Engineer: Which surface of the target, a bacterial mRNA interferase, does this minibinder cover?

Analyst: It covers two helical stretches and the neighbouring loops and strands, where hydrophobic side chains lie among several arginines. The structures and binding effects here are all computed, so confirming them would take experiments.

Engineer: The target sequence is: MSGNAKTIHRGDLFWIEPDATRGSIPGHRHPHVVIQDDVFNRSRIHTVVVCALTSNLKKANEPGNVLLEVGEGHLPTQSVVVVSQVSSVDKESLGEYIGSLSAERVEQIVDGLRFQQASFFRH

The 65-residue starting binder is: MAADFSDLSPEEKREILEAWRKELEELIERFGMSPEEALRYIYQWIRLPVGDEDAEEVVKAIAAQ

Modelled complex:
Amino acid sequence: MSGNAKTIHRGDLFWIEPDATRGSIPGHRHPHVVIQDDVFNRSRIHTVVVCALTSNLKKANEPGNVLLEVGEGHLPTQSVVVVSQVSSVDKESLGEYIGSLSAERVEQIVDGLRFQQASFFRH
Amino acid sequence: MAADFSDLSPEEKREILEAWRKELEELIERFGMSPEEALRYIYQWIRLPVGDEDAEEVVKAIAAQ
């Protein structure tokens, strides 16, 4: 029970590998940030909500996306948080821990998600 | 032991509900959403970790307050 059962916090960054058995593009693992509220993270609920990152810095131009600084979160490559790429994964599917974003950065990401969701709901 | 939302204890559920009631208040006060818009927004978030039926239960519970 102690292997990958370490506590997950909002703002934590993990490598997540695509599941090749689902017919996804085979491949390259990608960093993801935990955006799920810590009330769910510390609960026994088996899922966690994450948001994908990309090293394609042009994605910073898309509304709501958050450009991170070089080296932020101990990421190996400067990255953009892509707020449209939210998914729910099993907590046990989280790969290697990378680092953590500050609470202020997480709030920027959540604000970007709310901006996209508010625009969606007005139609 | 890993669980679905429906398997959580009343204390575990109350903690989750209280957190989302605070988010509901913030969406209305900070973002100017109507109560209905705010509840739909919260539903979209909660359905991700718990699924549609359990998310509906949560939204109904926070709306009743």

What does W45M, in the binder's second helix, do?

Analyst: It is predicted to improve binding and becomes the template, the design that further edits build on. Tryptophan rests against target I35 and L113, while methionine keeps only L113. Binder L48 gains target V86, so a slimmer side chain may let this region settle better.

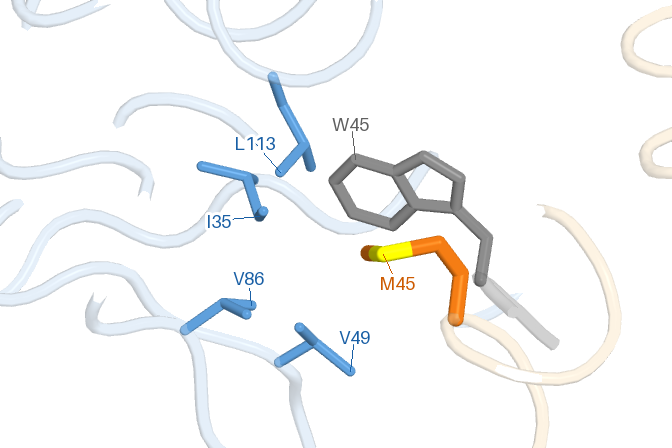
W45M near target I35, V49, V86 and L113, with the old side chain gray, the new one orange and target residues blue. Here and below, any dashes link polar atoms that lie close in one sampled model; only those that persist from model to model count as bonds in the text.

Engineer: What about E12A/M33W?

Analyst: Predicted binding is weaker. Alanine in the first helix gives up a salt bridge to target R44. Tryptophan in the connecting loop adds target R114 to its A118 contact, but binder F31 loses R114. Either edit could be responsible.

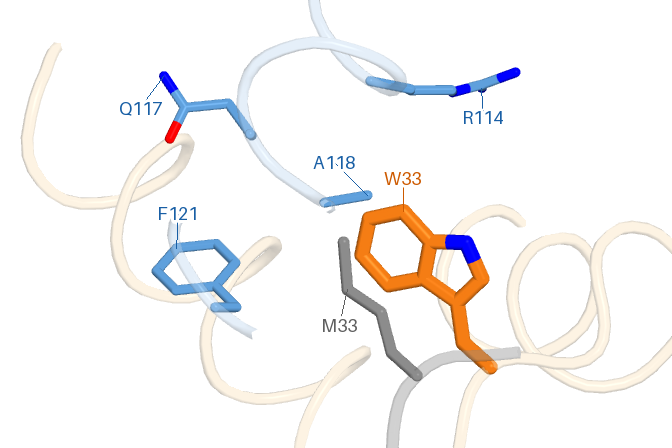
M33W with target R114, Q117, A118 and F121.

Engineer: And R40E, in the second helix?

Analyst: The modelled interface fares about the same, so the template stays. Both side chains lie against target F121, suggesting that this contact depends little on charge.

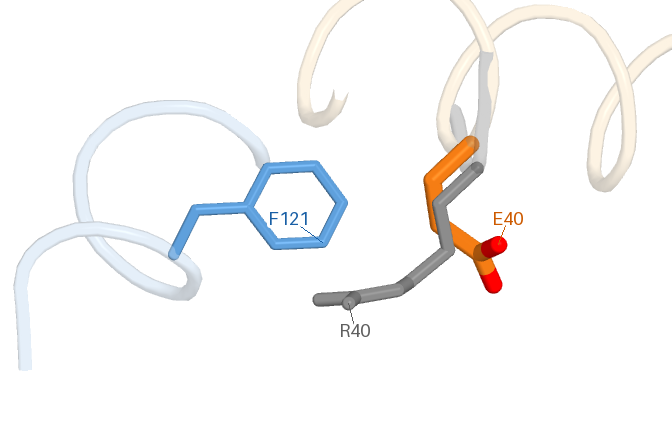
R40E beside target F121.

Engineer: How does G32Q/L48S/P49Y fare?

Analyst: It is predicted to impair binding, and its placement is uncertain. In the template, binder L48 contacts target V49 and V86, P49 hydrogen-bonds through its backbone to target T47, and G32 has no steady partner. Serine removes hydrophobic surface and tyrosine adds bulk, but the three effects cannot be separated.

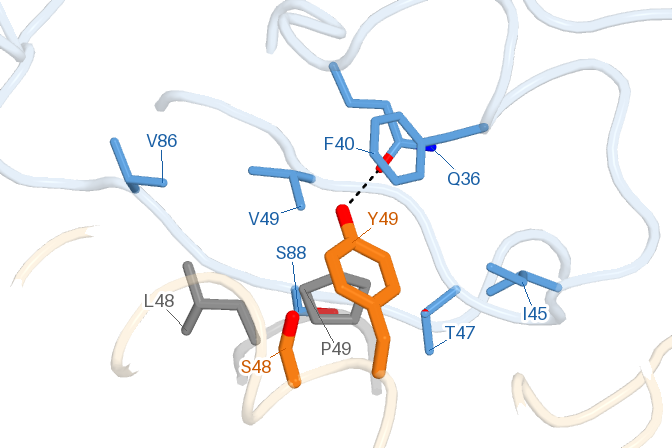
P49Y and L48S near target F40, T47, V49, V86 and S88.

Engineer: What happens with R30L, late in the first helix?

Analyst: The modelled interface deteriorates sharply, leaving no reliable bound arrangement. Leucine cannot make the arginine's salt bridge to target D111. That pairing seems to matter more than any repulsion from nearby target R114.

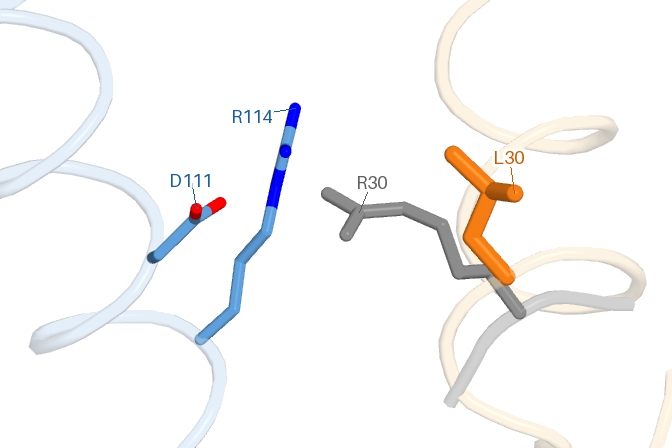
R30L with target D111 and R114.

Engineer: And A3L/E12H/F31W?

Analyst: Predicted binding is far weaker, and the binder's position is unresolved. The edits put at risk A3's backbone hydrogen bonds to target R44 and H46, E12's salt bridge to target R44, and F31's fit against target D111 and R114. No single edit can be blamed.

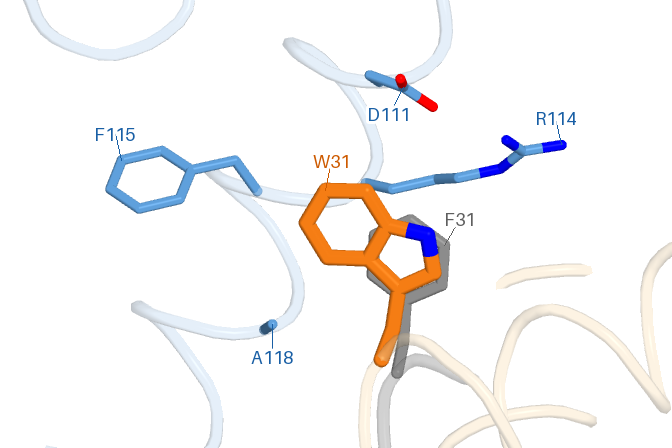
F31W among target D111, R114, F115 and A118.

Engineer: What does L48Y do?

Analyst: It is predicted to impair binding severely, with no trustworthy placement. Leucine nestles against target V49 and V86 while its backbone hydrogen-bonds to target S88. A larger, rigid ring with a polar tip may not fit that space.

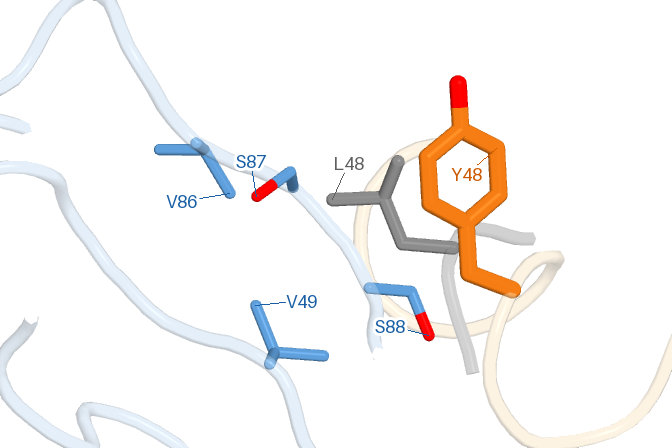
L48Y beside target V49, V86, S87 and S88.

Engineer: How about E26I, in the first helix?

Analyst: The modelled interface improves, and this becomes the template. Glutamate forms a salt bridge with target R114, which isoleucine only grazes. Binder E23 also pairs with that arginine, so a second acid may be dispensable, though the contacts do not explain the gain.

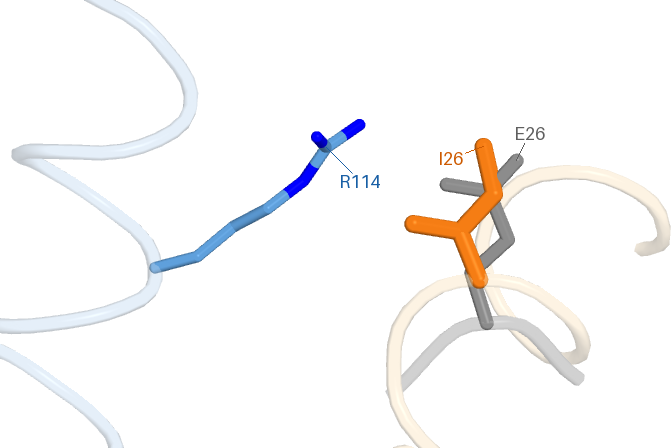
E26I next to target R114.

Engineer: What comes of E23Q/M45S/I46M?

Analyst: Predicted binding is much weaker, and no dependable pose emerges. Glutamine removes the charge that pairs binder E23 with target R114. Serine shortens M45, which now only brushes the hydrophobic patch around target L113, and methionine replaces I46 against target F40. The lost salt bridge is a plausible cause, but is not isolated.

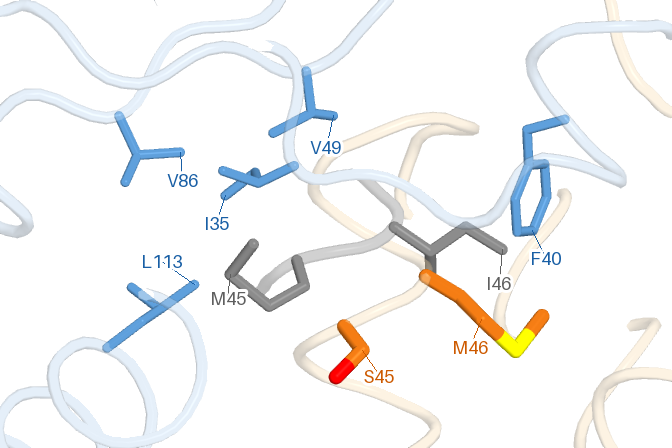
M45S and I46M with target I35, F40, V49, V86 and L113.

Engineer: And P49A, at the end of the second helix?

Analyst: Predicted binding is essentially unchanged, and the template stays. Alanine loses proline's contacts with target F40 and V49 but preserves the backbone hydrogen bond to target T47. The ring appears unnecessary.

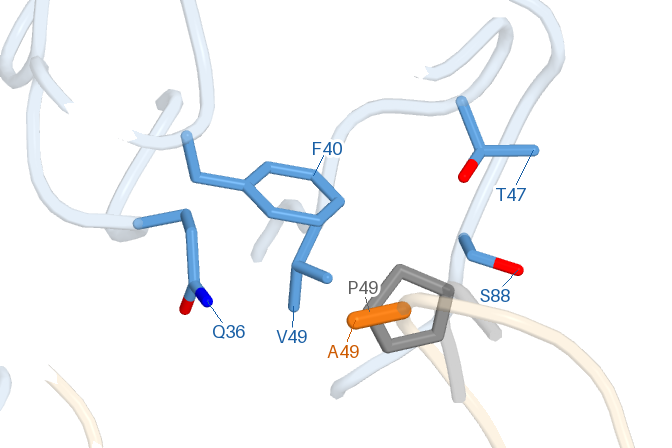
P49A near target Q36, F40, T47, V49 and S88.

Engineer: What about A3I/E23R?

Analyst: The modelled interface deteriorates greatly, and the pose is uncertain. Arginine puts a positive charge where binder E23 pairs with target R114, which could turn attraction into repulsion. Branched isoleucine might also disturb A3's backbone bonds to target R44 and H46.

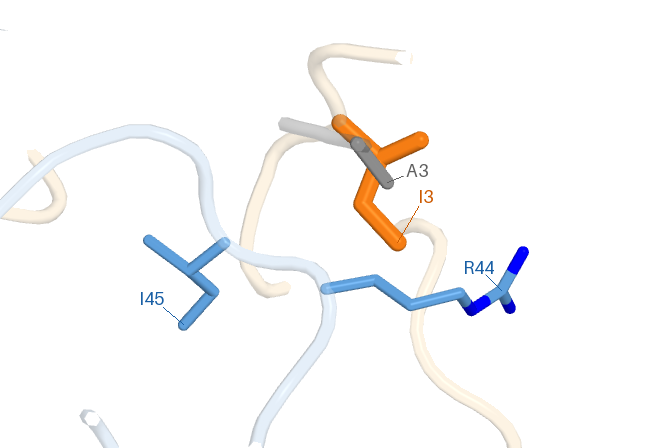
A3I beside target R44 and I45.

Engineer: How does A2I, in the N-terminal loop, fare?

Analyst: It is predicted to impair binding. Isoleucine touches target H46 as alanine does, but binder A3 and D4 lose their hydrogen bonds to that histidine. The extra bulk probably displaces the loop.

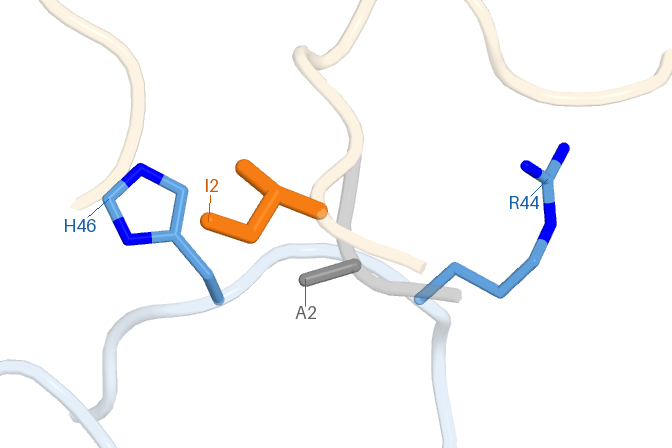
A2I with target R44 and H46.

Engineer: And A19I/M33Y/P49A?

Analyst: Predicted binding is stronger, giving a new template. Binder position 19 shifts from target V39 to D37. Tyrosine keeps methionine's contact with target A118, adds Q117 and F121, and hydrogen-bonds to the backbone of R114 and A118. A49 retains the bond to target T47, while binder A3 and D4 lose their hydrogen bonds. Since P49A alone is neutral, the gain probably involves the other edits.

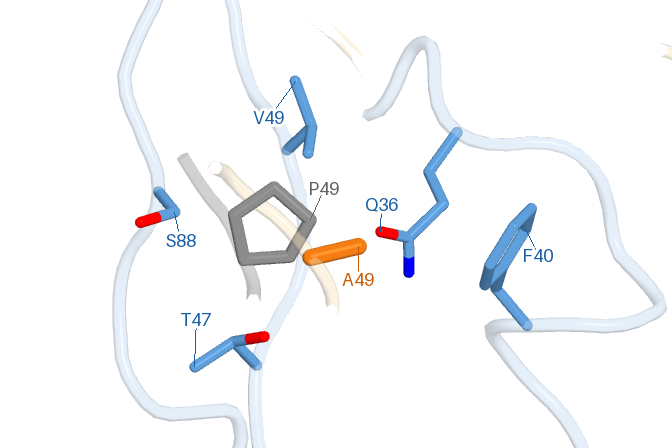
P49A among target Q36, F40, T47, V49 and S88.

Engineer: What does L8F/I46L do?

Analyst: The modelled interface improves, and both edits carry forward. Leucine in the N-terminal loop reaches only target I45, whereas phenylalanine also covers F40 and S43. Binder L46 just skims target F40, and V50 gains contact with it. Better coverage of this hydrophobic patch may outweigh the lost backbone bonds to target R44 and T47, though neither edit is tested alone.

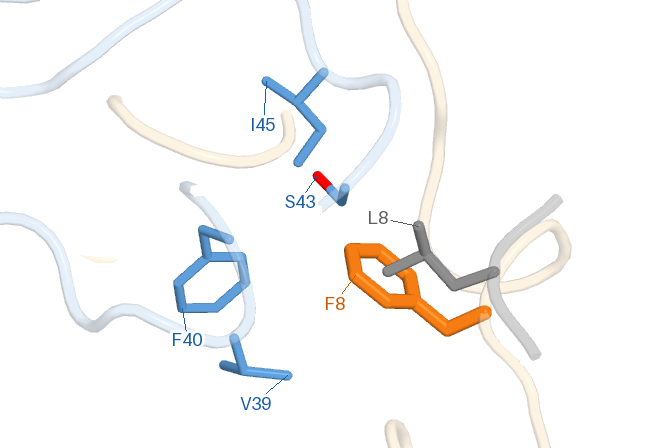
L8F with target V39, F40, S43 and I45.

Engineer: How about F8K/Y41W?

Analyst: It is predicted to impair binding heavily. Lysine loses target F40 and scarcely reaches S43 and I45. Tryptophan in the second helix keeps tyrosine's contacts with target L113, R114 and Q117. That points toward replacing the ring with a charge as the problem, without clearing Y41W.

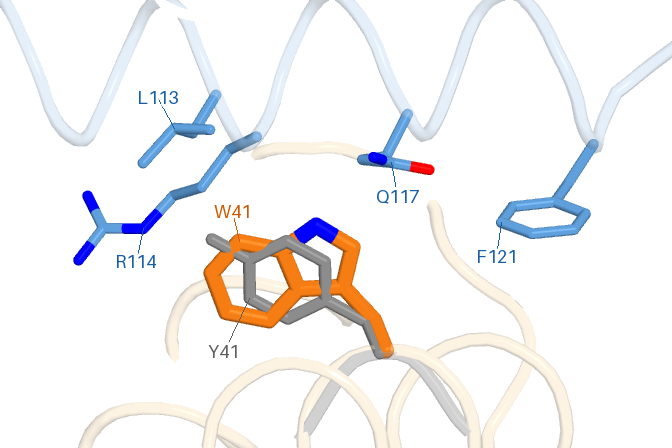
Y41W against target L113, R114, Q117 and F121.

Engineer: And F31L/A49S?

Analyst: Predicted binding holds roughly level, so neither edit is kept. Leucine retains target R114 but loses D111 and F115, while serine stays on target F40 and adds a hydrogen bond to Q36. The effects may cancel, or both may be small.

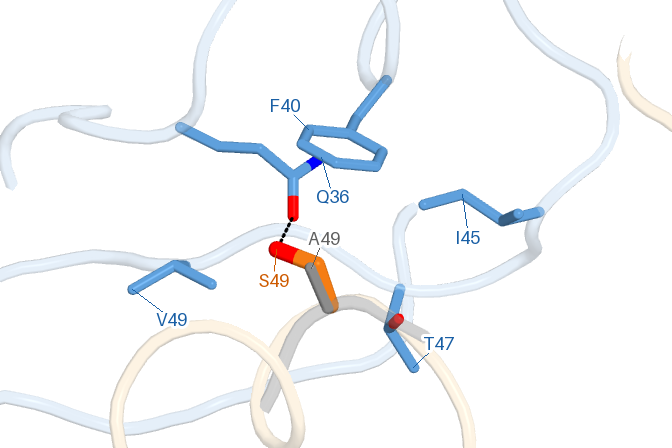
A49S near target Q36, F40, I45, T47 and V49.

Engineer: What happens with M1S/W20Q/V50I?

Analyst: Predicted binding is stronger, and this becomes the template. Binder M1 only grazes target H46, as W20 does target D37 and F40, and their polar replacements have no steady partners. Isoleucine keeps valine's contact with target F40 and may cover it better, but the contacts offer no clear explanation.

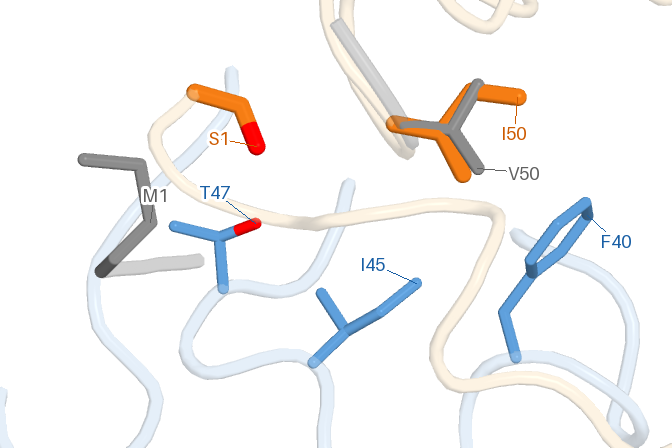
V50I and M1S, with target F40, I45 and T47.

Engineer: What about E11A/E25A/R40E?

Analyst: The modelled interface is about as good as before, and the template stays. Binder positions 11 and 25, in the first helix, have no steady target contact either way, and E40 still lies against target F121.

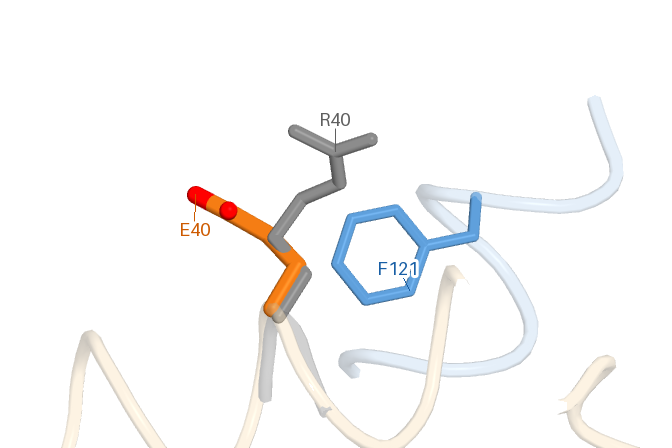
R40E next to target F121.

Engineer: And A2I/R40E?

Analyst: Predicted binding shows little change, so the template stands. Binder E40 loses target F121, and position 2 is free of the target with either side chain. The earlier penalty for A2I may be absent because the loop's hydrogen bonds to target H46 are already gone.

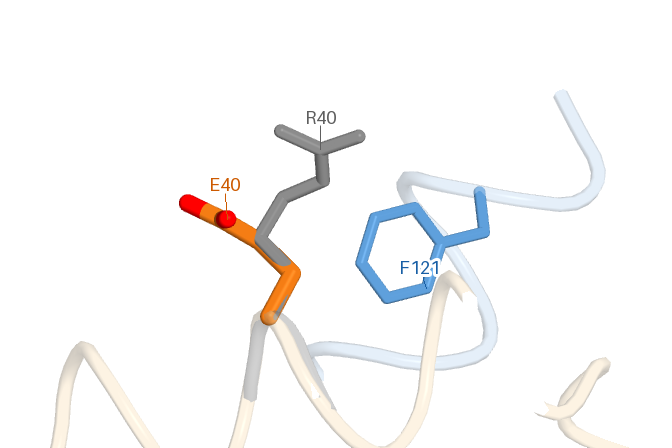
R40E shown with target F121.

Engineer: Which design is best overall?

Analyst: The template carrying M1S/L8F/A19I/W20Q/E26I/M33Y/W45M/I46L/P49A/V50I. Its predicted binding is far stronger than the starting binder's, and its interface is modelled with confidence.

Its sequence is: SAADFSDFSPEEKREILEIQRKELEILIERFGYSPEEALRYIYQMLRLAIGDEDAEEVVKAIAAQ

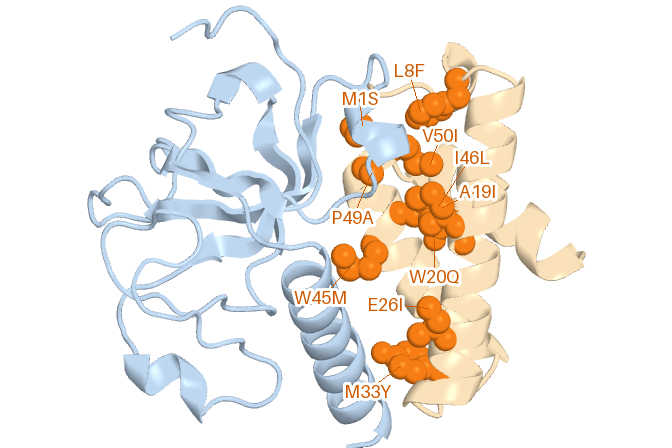
The whole final complex, with the target pale blue, the binder pale orange and side chains that differ from the start as orange spheres.

Engineer: What does this target want from a binder?

Analyst: The predictions favor hydrophobic cover around target V39, F40 and I45, supplied by binder F8, I16 and I50. They favor leucine at binder position 48 against target V49, and methionine over tryptophan at 45, beside target L113. Along the target's C-terminal helix, binder Y33 and Y41 provide aromatic packing, with Y33 also bonding to the backbone, although its benefit is not isolated.

They also favor particular charge pairs: binder R30 with target D111 and, on less direct evidence, binder E23 with target R114. Not every salt bridge helps, since isoleucine does better than glutamate at binder position 26. Binder position 40 accepts either charge, and 49 tolerates small side chains.

The clearest things to avoid are leucine at binder position 30, tyrosine at 48, and added bulk at 2 while that loop hydrogen-bonds to the target. Combined edits also caution against lysine at 8 and against removing or reversing the charge at 23.